Side-chain swaps in a minibinder against FlgN

The target was the FlgN protein from Bacteroidota, possibly a single domain of it: MTKTLYDTGLETELQELYIQVTHWLQDISFLESETLFFRKGIDSYLPEATPPTDKSRFLLMINGQEKQLEALKIKISEFLTLIEPYISDLKKEMNFRLLEQYNNLQTELQELFADVRSTKKELFRYTKSTLSPANAIL

The starting design was a minibinder of 69 residues: DIYEFAHKVLEDVNGDPDLTDELRNALQQAWLTILEADEAVWEGEITREEEETIIREAAQRVLEARRAQ

Predicted complex (target, then binder):
């Protein structure tokens, strides 16, 4: 089997794709730690007079996002396992379904991170208004 | 992981059976500081390295507040 210049370029792209996917797993793990910290703080560090319905709303959003992070982490880990043979075995040809799966995972990750960011921004504004009313405008 | 560190510090202090209002306020201010730092990272105002420093210092201030009790 003879390697061509085109095949060499495709192998380089696969290696870059593989590295990117491993970085997604690291990003998810960091966000899980971050999200756990903020979830624990809702029960612990908001004023005791904080309405239970407000706490429940944040906890419900965060619990849903924690489940989505875990589900996405599993999907990404399975995808990583799926693409490893294409990196280690030059006889396997990358197919466009794998590229489609990569793009779909990337989109799902971006949307989930945006949702997590939006929730934390709302939590920040809420916390600021309940603990430091003079600074609530920020 | 800096969030795991902060979690352990704040949780340990918050678990003190003699938690005072002053120390509770210190915990709440550290929580707010860390939320603000996370927002600043997402807005591109600070780096993750700068955020780590802010979180570490916020946790240290809570420990200093406990020591002053």
């Amino acid at each position: 089997m003879t390697k061509t210049l085109y095949d060499t370029g495709l192998e380089t792209e696969l290696q870059e794709l593989y590295i990117q996917v491993t970085h997604w797993l690291q990003d998810i793990s960091f966000l899980e730690s971050e999200t756990l910290f903020f979830r624990k703080g809702i029960d612990s560090y908001l004023p005791e007079a904080t309405p239970p319905t407000d706490k429940s709303r944040f906890l419900l959003m965060i619990n849903g996002q924690e489940k989505q992070l875990e589900a996405l982490k599993i999907k990404i880990s399975e995808f990583l396992t799926l693409i490893e043979p294409y990196i280690s075995d030059l006889k396997k040809e990358m197919n466009f379904r794998l590229l489609e799966q990569y793009n779909n995972l990337q989109t799902e990750l971006q949307e989930l991170f945006a949702d997590v960011r939006s929730t934390k921004k709302e939590l920040f504004r809420y916390t600021k208004s309940t603990l430091s009313p003079a600074n609530a405008i920020l | 992981d800096i969030y795991e560190f902060a979690h352990k510090v704040l949780e340990d202090v918050n678990g003190d059976p003699d938690l005072t209002d002053e120390l509770r306020n210190a915990l709440q201010q550290a929580w707010l500081t860390i939320l603000e730092a996370d927002e600043a990272v997402w807005e591109g105002e600070i780096t993750r390295e700068e955020e780590e420093t802010i979180i570490r210092e916020a946790a240290q201030r809570v420990l200093e507040a406990r020591r002053a009790q």

The site lay mainly on two helical stretches of the target. One carried the aromatic residues F30, F37, F38 and Y45 beside the polar S33 and E34. The other presented L123, F124, T127 and L131 alongside the basic R117, K120, K121 and K128. Binder helix 1 faced the first stretch, helix 2 touched both, and helix 3 approached target F30 and E34.

All structures and outcomes here were computed by a predictive model rather than measured, and real binding may differ. Each trial made one or more swaps in the running best binder, initially the starting design.

Trial 1. D1E lengthened the binder's first residue, a loop aspartate that hydrogen-bonded to target S33. The variant was predicted to bind worse. Glutamate only grazed S33, which suggested that the extra methylene put the same charged group out of position for the bond.

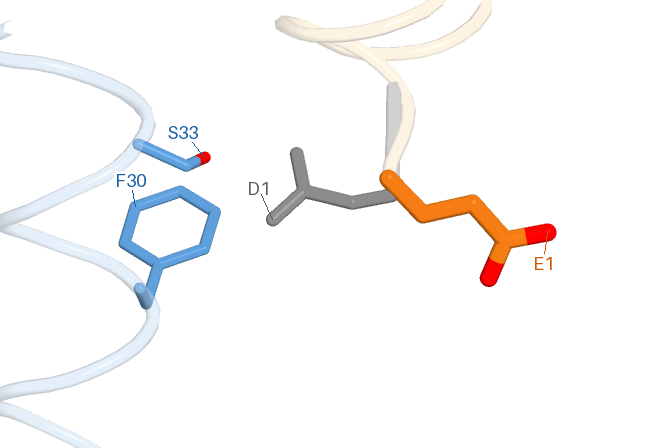
D1E beside target F30 and S33, with the old side chain in gray, the new one in orange and target residues in blue. Dashes in these pictures mark polar contacts in a single prediction; the description keeps to bonds found in a majority of the models.

Trial 2. E4Q removed the charge from a helix 1 residue that only brushed target S33. The swap was predicted to be tolerated, with no real gain, and was not kept. Glutamine hydrogen-bonded to S33, but binder D38 lost its packing against target F38, and the two changes may have offset each other.

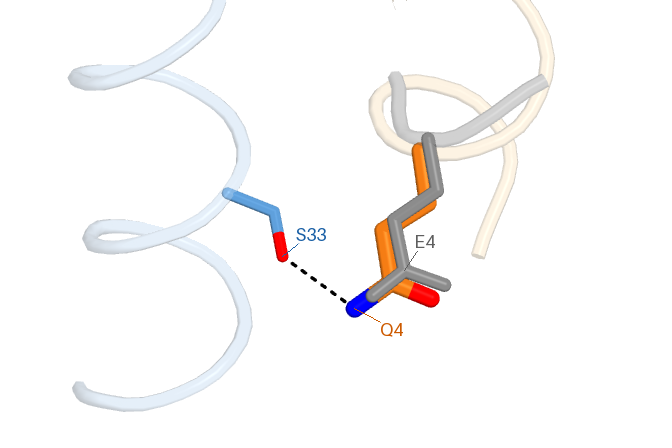
E4Q beside target S33.

Trial 3. Y3M+L10I+R24L+L35I altered helices 1 and 2. Binder Y3 had rested on target F30, S33, E34, F37 and F38, and binder L10 on target F37 and Y45. Binder R24 had skimmed target E48, while binder L35 sat against target F38, L123, F124 and T127. The combination was predicted to be severely damaging. The binder could not be placed reliably on the target. Disrupted hydrophobic packing was a plausible cause, but no single swap could be blamed.

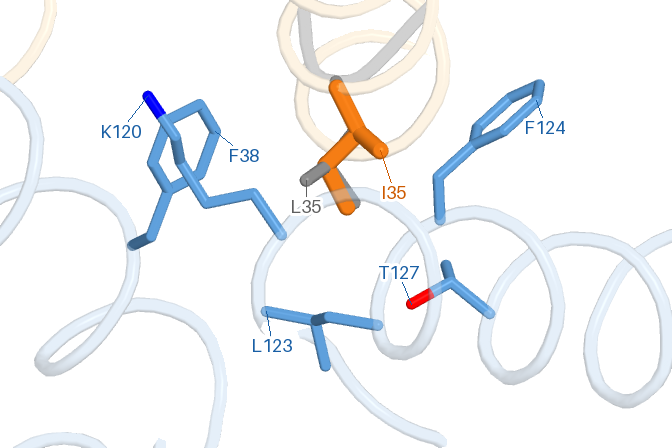
L35I, overlaid on the earlier design's pose, with target F38, K120, L123, F124 and T127.

Trial 4. E4P+L10I+L35I+E39R changed the same two leucines, along with binder E4, near target S33, and binder E39, which touched target F124 and formed a salt bridge with target K121. This design was expected to be a much weaker binder. Binder I35 retained only target F38, I10 lacked leucine's backbone hydrogen bond to target Y45, and P4 made no lasting contact. The salt bridge also vanished. Proline and beta-branched residues generally suit helices less well, and arginine brought positive charge to a basic patch, so several causes were possible.

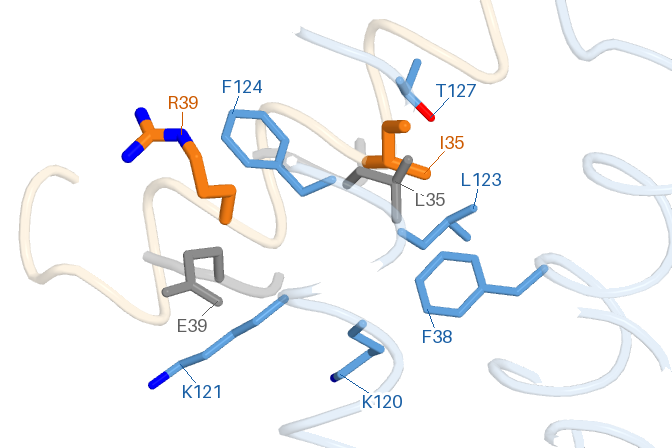
L35I+E39R with target F38, K120, K121, L123, F124 and T127.

Trial 5. I34Y replaced a helix 2 isoleucine that lay against target F37 and F38. The variant was predicted to bind far more weakly. Tyrosine reached only F37, and binder Y3 came away from target F30, S33 and E34. The larger ring probably disturbed the seating of helix 1, a cost that a new salt bridge between binder E11 and target K40 did not repay.

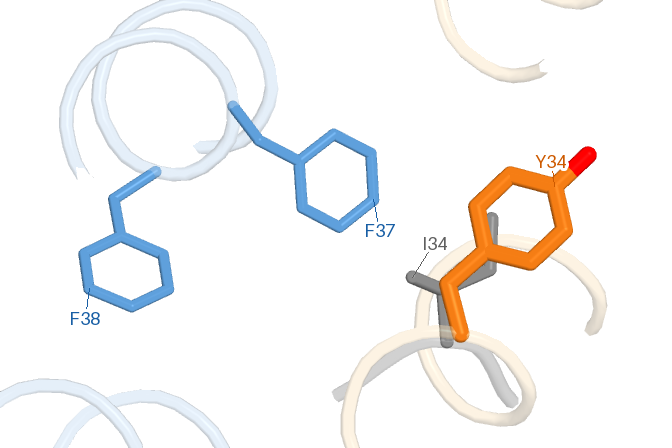
I34Y with target F37 and F38.

Trial 6. Y3H+L27Y+W31Y+L32I combined a swap at binder Y3, on the target surface from F30 to F38, with three in helix 2. Binder L27 had touched target Y45, and binder L32 target F124, T127 and K128. Binder W31 had spanned target F37, F38, G41, I42, Y45, L123 and T127. The design was predicted to bind far worse, and no dependable arrangement of the complex emerged. Shrinking two broadly engaged aromatic residues may have contributed, although neither swap was tested alone.

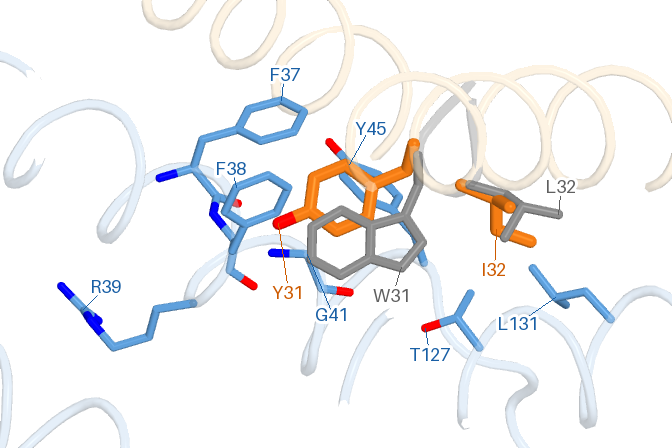
W31Y+L32I, overlaid on the earlier design's pose, with target residues including F37, F38, Y45 and T127.

Trial 7. N14S shortened a helix 1 asparagine that leaned on target Y45. A weaker binder was expected. Serine scarcely reached the ring, and binder D38 lost contact with target F38. Although polar, asparagine apparently supplied useful packing that the smaller side chain could not.

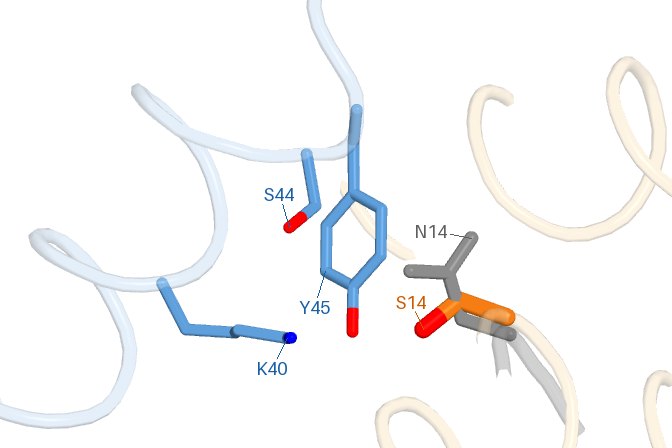
N14S with target K40, S44 and Y45.

Trial 8. R24Y exchanged a helix 2 arginine that made only glancing contact with target E48. Predicted binding was essentially unchanged, and the running best stayed as it was. Tyrosine formed a hydrogen bond to the backbone of target S44. At the rim of an interface, such a bond may do little more than replace one to water.

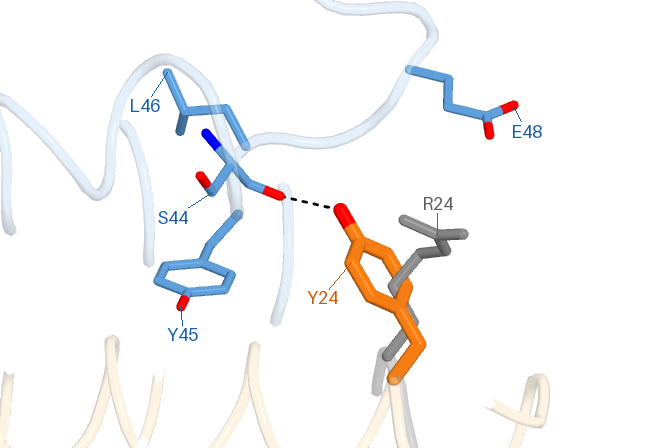
R24Y with target S44, Y45, L46 and E48.

Trial 9. L27F put an aromatic ring in place of the helix 2 leucine that met target Y45. The swap was predicted to be highly damaging. Phenylalanine still touched Y45, but binder L10 lost its backbone hydrogen bond to that residue, binder Y3 left target F38, and binder L35 left target T127. These scattered losses suggested that the added bulk shifted the binder on the site.

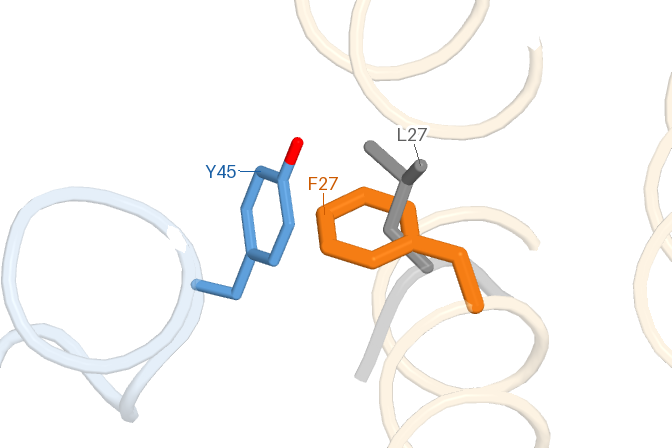
L27F beside target Y45.

Trial 10. Y3R+Q28Y+W31Q+W42Q replaced binder Y3 and W31, which shared target F37 and F38. It also changed binder Q28, which touched target Y45 and L131 and hydrogen-bonded to the Y45 backbone, and binder W42, which lay against target R117. The variant was predicted to bind much more weakly. Its position on the target was too uncertain to yield contacts. Trading three aromatic side chains for polar ones probably removed too much packing surface, but their separate effects remained unknown.

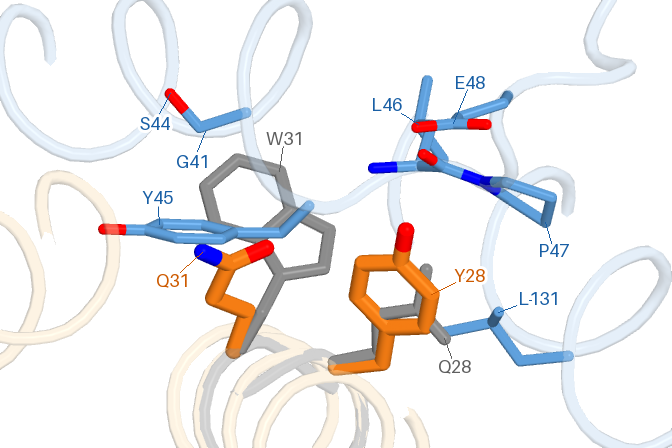
W31Q+Q28Y, overlaid on the earlier design's pose, with target residues including G41, Y45 and L131.

Trial 11. L10F enlarged the helix 1 leucine that contacted target F37 and Y45 and made a backbone hydrogen bond with the latter. The design was predicted to bind more tightly and became the running best. Phenylalanine kept the same partners and the bond, while binder L35 lost target T127 and binder R48 lost its salt bridge with target E34. The contacts alone did not explain the gain, though a ring may have filled the space by the two target aromatics more fully.

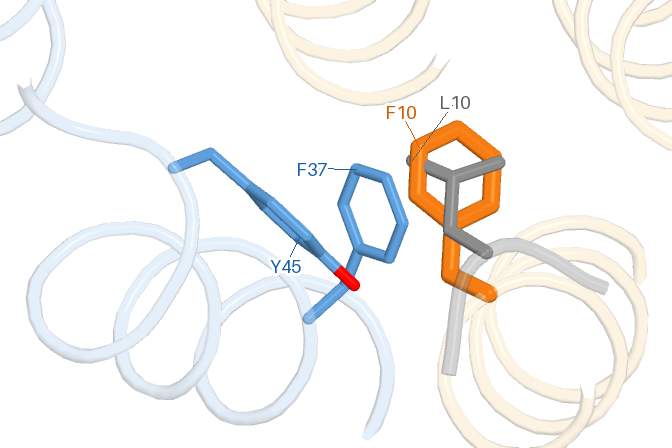
L10F with target F37 and Y45.

Trial 12. L32F changed a helix 2 leucine that, in the running best, rested on target F124 and T127. This swap was predicted to be advantageous and was carried forward with L10F. Phenylalanine held both partners and extended to target K128 and L131. The wider coverage seemed to outweigh the loss of binder F10's backbone hydrogen bond to target Y45 and of binder W31's contact with target T127.

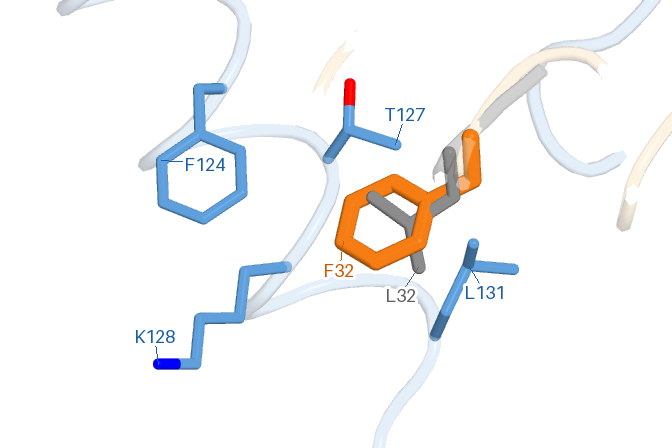
L32F with target F124, T127, K128 and L131.

Trial 13. A6H replaced a helix 1 alanine whose methyl group met target F37. The variant was expected to be a far weaker binder than the running best. Histidine still touched F37, but binder D1 lost its hydrogen bond to target S33, and binder Y3 lost target S33 and F38. Gains elsewhere, including a salt bridge from binder E39 to target R117, did not compensate. There was probably too little room here for a polar ring.

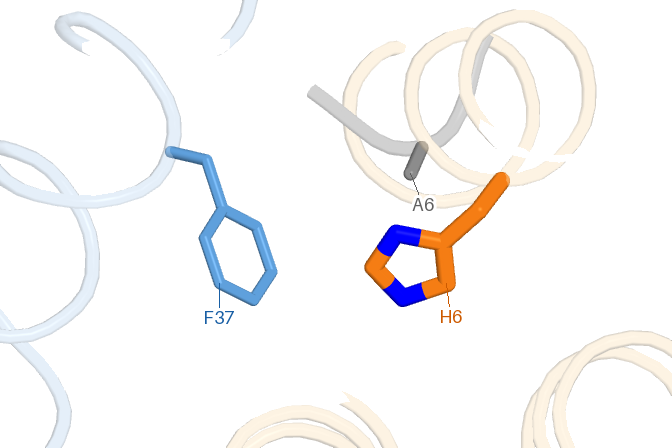
A6H beside target F37.

Trial 14. Y3Q+F10L+I34V+E43Q changed three binder residues that converged on target F37, plus binder E43, which formed a salt bridge with target K121. Together the swaps were predicted to be very damaging. Binder Q3 merely brushed target F30 and E34, binder L10 and V34 each kept only target F37, and binder Q43 had no stable partner. Thinner coverage of the target's aromatic patch was a likely cause, perhaps compounded by the missing salt bridge.

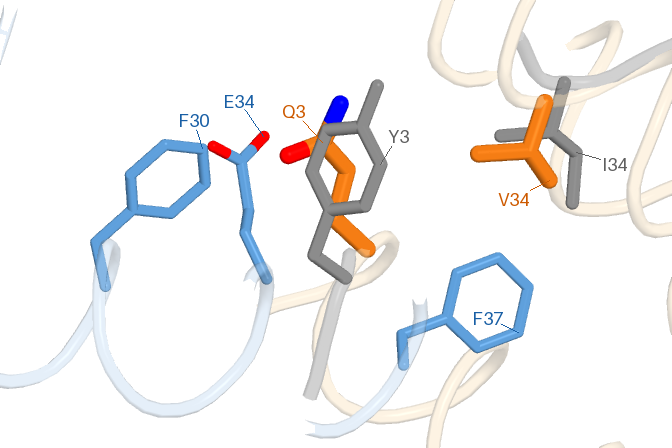
Y3Q+I34V with target F30, E34 and F37, the old binder overlaid on the new pose.

Trial 15. F10Y+L27F+W31H+E39D altered three binder residues around target Y45, together with binder E39, which lay against target K121 and F124. The design was predicted to bind much worse. No trustworthy binding geometry was found. L27F had already been unfavorable alone in an earlier background, and histidine may have been too small and polar to bridge the target helices as tryptophan had.

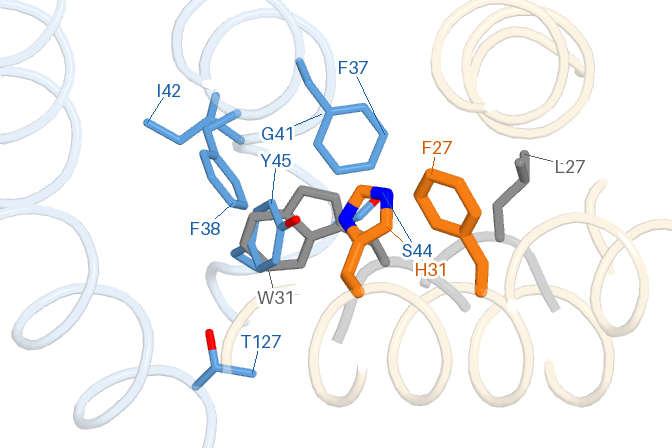
W31H+L27F with target residues including F37, F38, Y45 and T127.

Trial 16. I2F+Y3L+H7R+E39G fell mostly on helix 1. Binder I2 had grazed target F30, binder Y3 had covered target F30, S33, E34, F37 and F38, and binder H7 had met target L36 and K40. Binder E39 had touched target K121 and F124. A much weaker binder was expected. Binder L3 fell short of target F37 and F38, binder R7 kept only target L36, and neither F2 nor G39 engaged the target steadily. Lost packing and glycine's tendency to loosen helices could both have mattered.

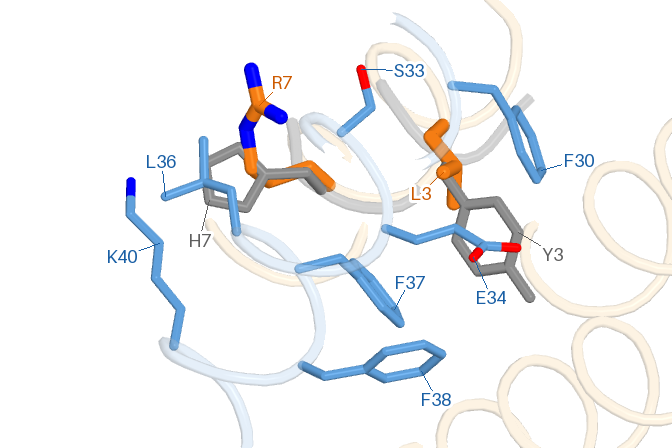
Y3L+H7R with target F30, S33, E34, L36, F37, F38 and K40.

Trial 17. Q28R added a positive charge where glutamine had lain against target Y45 and hydrogen-bonded to its backbone. The swap was predicted to be tolerated, leaving the running best unchanged. Arginine reproduced both interactions and added none, which probably explained the similar result.

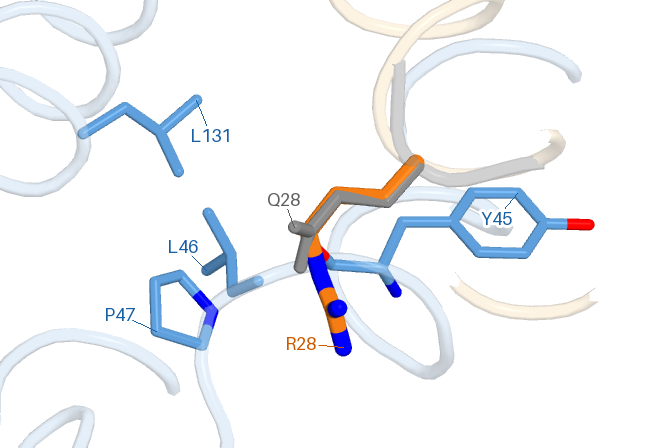
Q28R with target Y45, L46, P47 and L131.

Trial 18. D1N+Q28R+D38N+W42N repeated that swap beside target Y45 and introduced three asparagines. Binder D1 had touched target F30 and bonded to target S33, while binder W42 had met target R117 through packing and a backbone hydrogen bond. Binder D38 had contacted target F38 and formed a salt bridge with target K120, close to the target's acidic E34. The variant was predicted to bind better and became the running best. Binder N38 kept the packing and hydrogen-bonded to both E34 and K120, and binder R28 now formed a salt bridge with target E48. Binder N1 preserved the old contacts, N42 kept only the packing, and binder E4 gained a hydrogen bond to target S33. Relief of charge repulsion at position 38 and the new salt bridge were both plausible contributors, but neither was isolated.

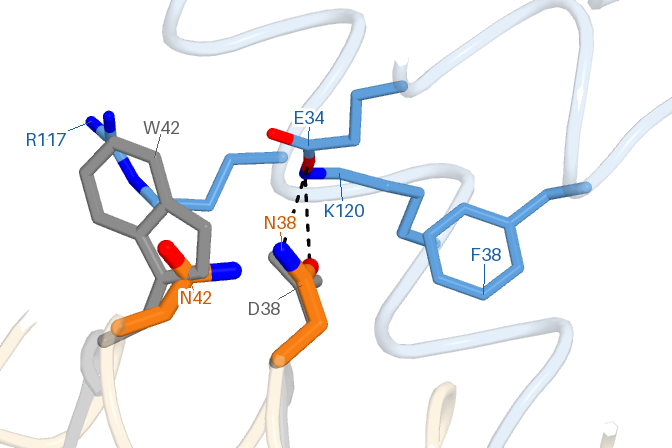
D38N+W42N with target E34, F38, R117 and K120.

Trial 19. E4Y+F10I+R28Y+Q29Y introduced three tyrosines and an isoleucine. Binder E4 had bonded to target S33, binder F10 had rested on target F37 and Y45, and binder R28 had engaged target Y45 and E48. Binder Q29 had no consistent partner. This design was predicted to bind far more weakly, and its placement on the target was unresolved. Losing the ring at position 10 along with the polar links at 4 and 28 offered a possible explanation.

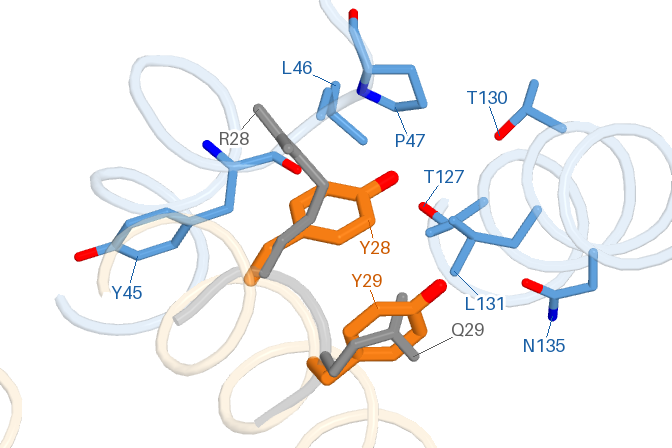
R28Y+Q29Y, overlaid on the earlier design's pose, with target residues including Y45, P47, T127 and L131.

The overall best design came from trial 18 and carried D1N+L10F+Q28R+L32F+D38N+W42N. Its interface was modelled with confidence, and it was predicted to bind far better than the starting design.

Its sequence was: NIYEFAHKVFEDVNGDPDLTDELRNALRQAWFTILEANEAVNEGEITREEEETIIREAAQRVLEARRAQ

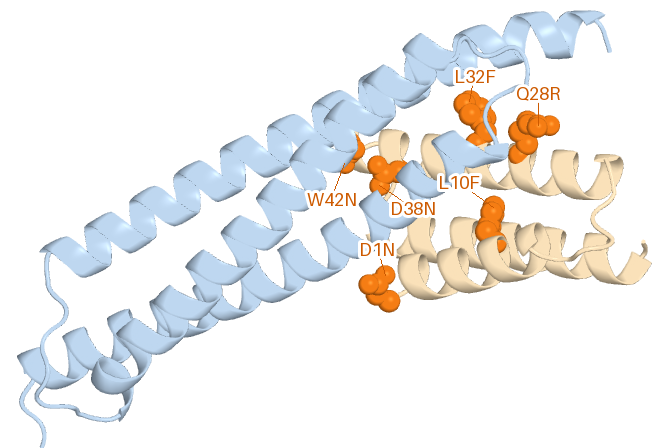
The final complex, with the target in pale blue, the binder in pale orange and side chains that differ from the start as orange spheres.

The predictions favored a binder that covered target F37, F38, Y45 and F124 with closely fitted hydrophobic side chains. The clearest evidence supported phenylalanine at binder positions 10 and 32. Binder Y3, W31 and L35 also carried much of the modelled interface, suggesting a need for large aromatics at 3 and 31 and leucine at 35, although these were changed only in combinations. Rings were best avoided at binder positions 6, 27 and 34, where alanine, leucine and isoleucine, respectively, fared far better.

Around this core, the predictions favored polar side chains of suitable reach and charge. On the binder, that meant aspartate or asparagine rather than glutamate at 1, and asparagine rather than serine at 14. More tentatively, it meant a neutral amide at 38 between target E34 and K120, glutamine or arginine at 28 for the backbone of target Y45, and glutamates at 39 and 43 facing target K121.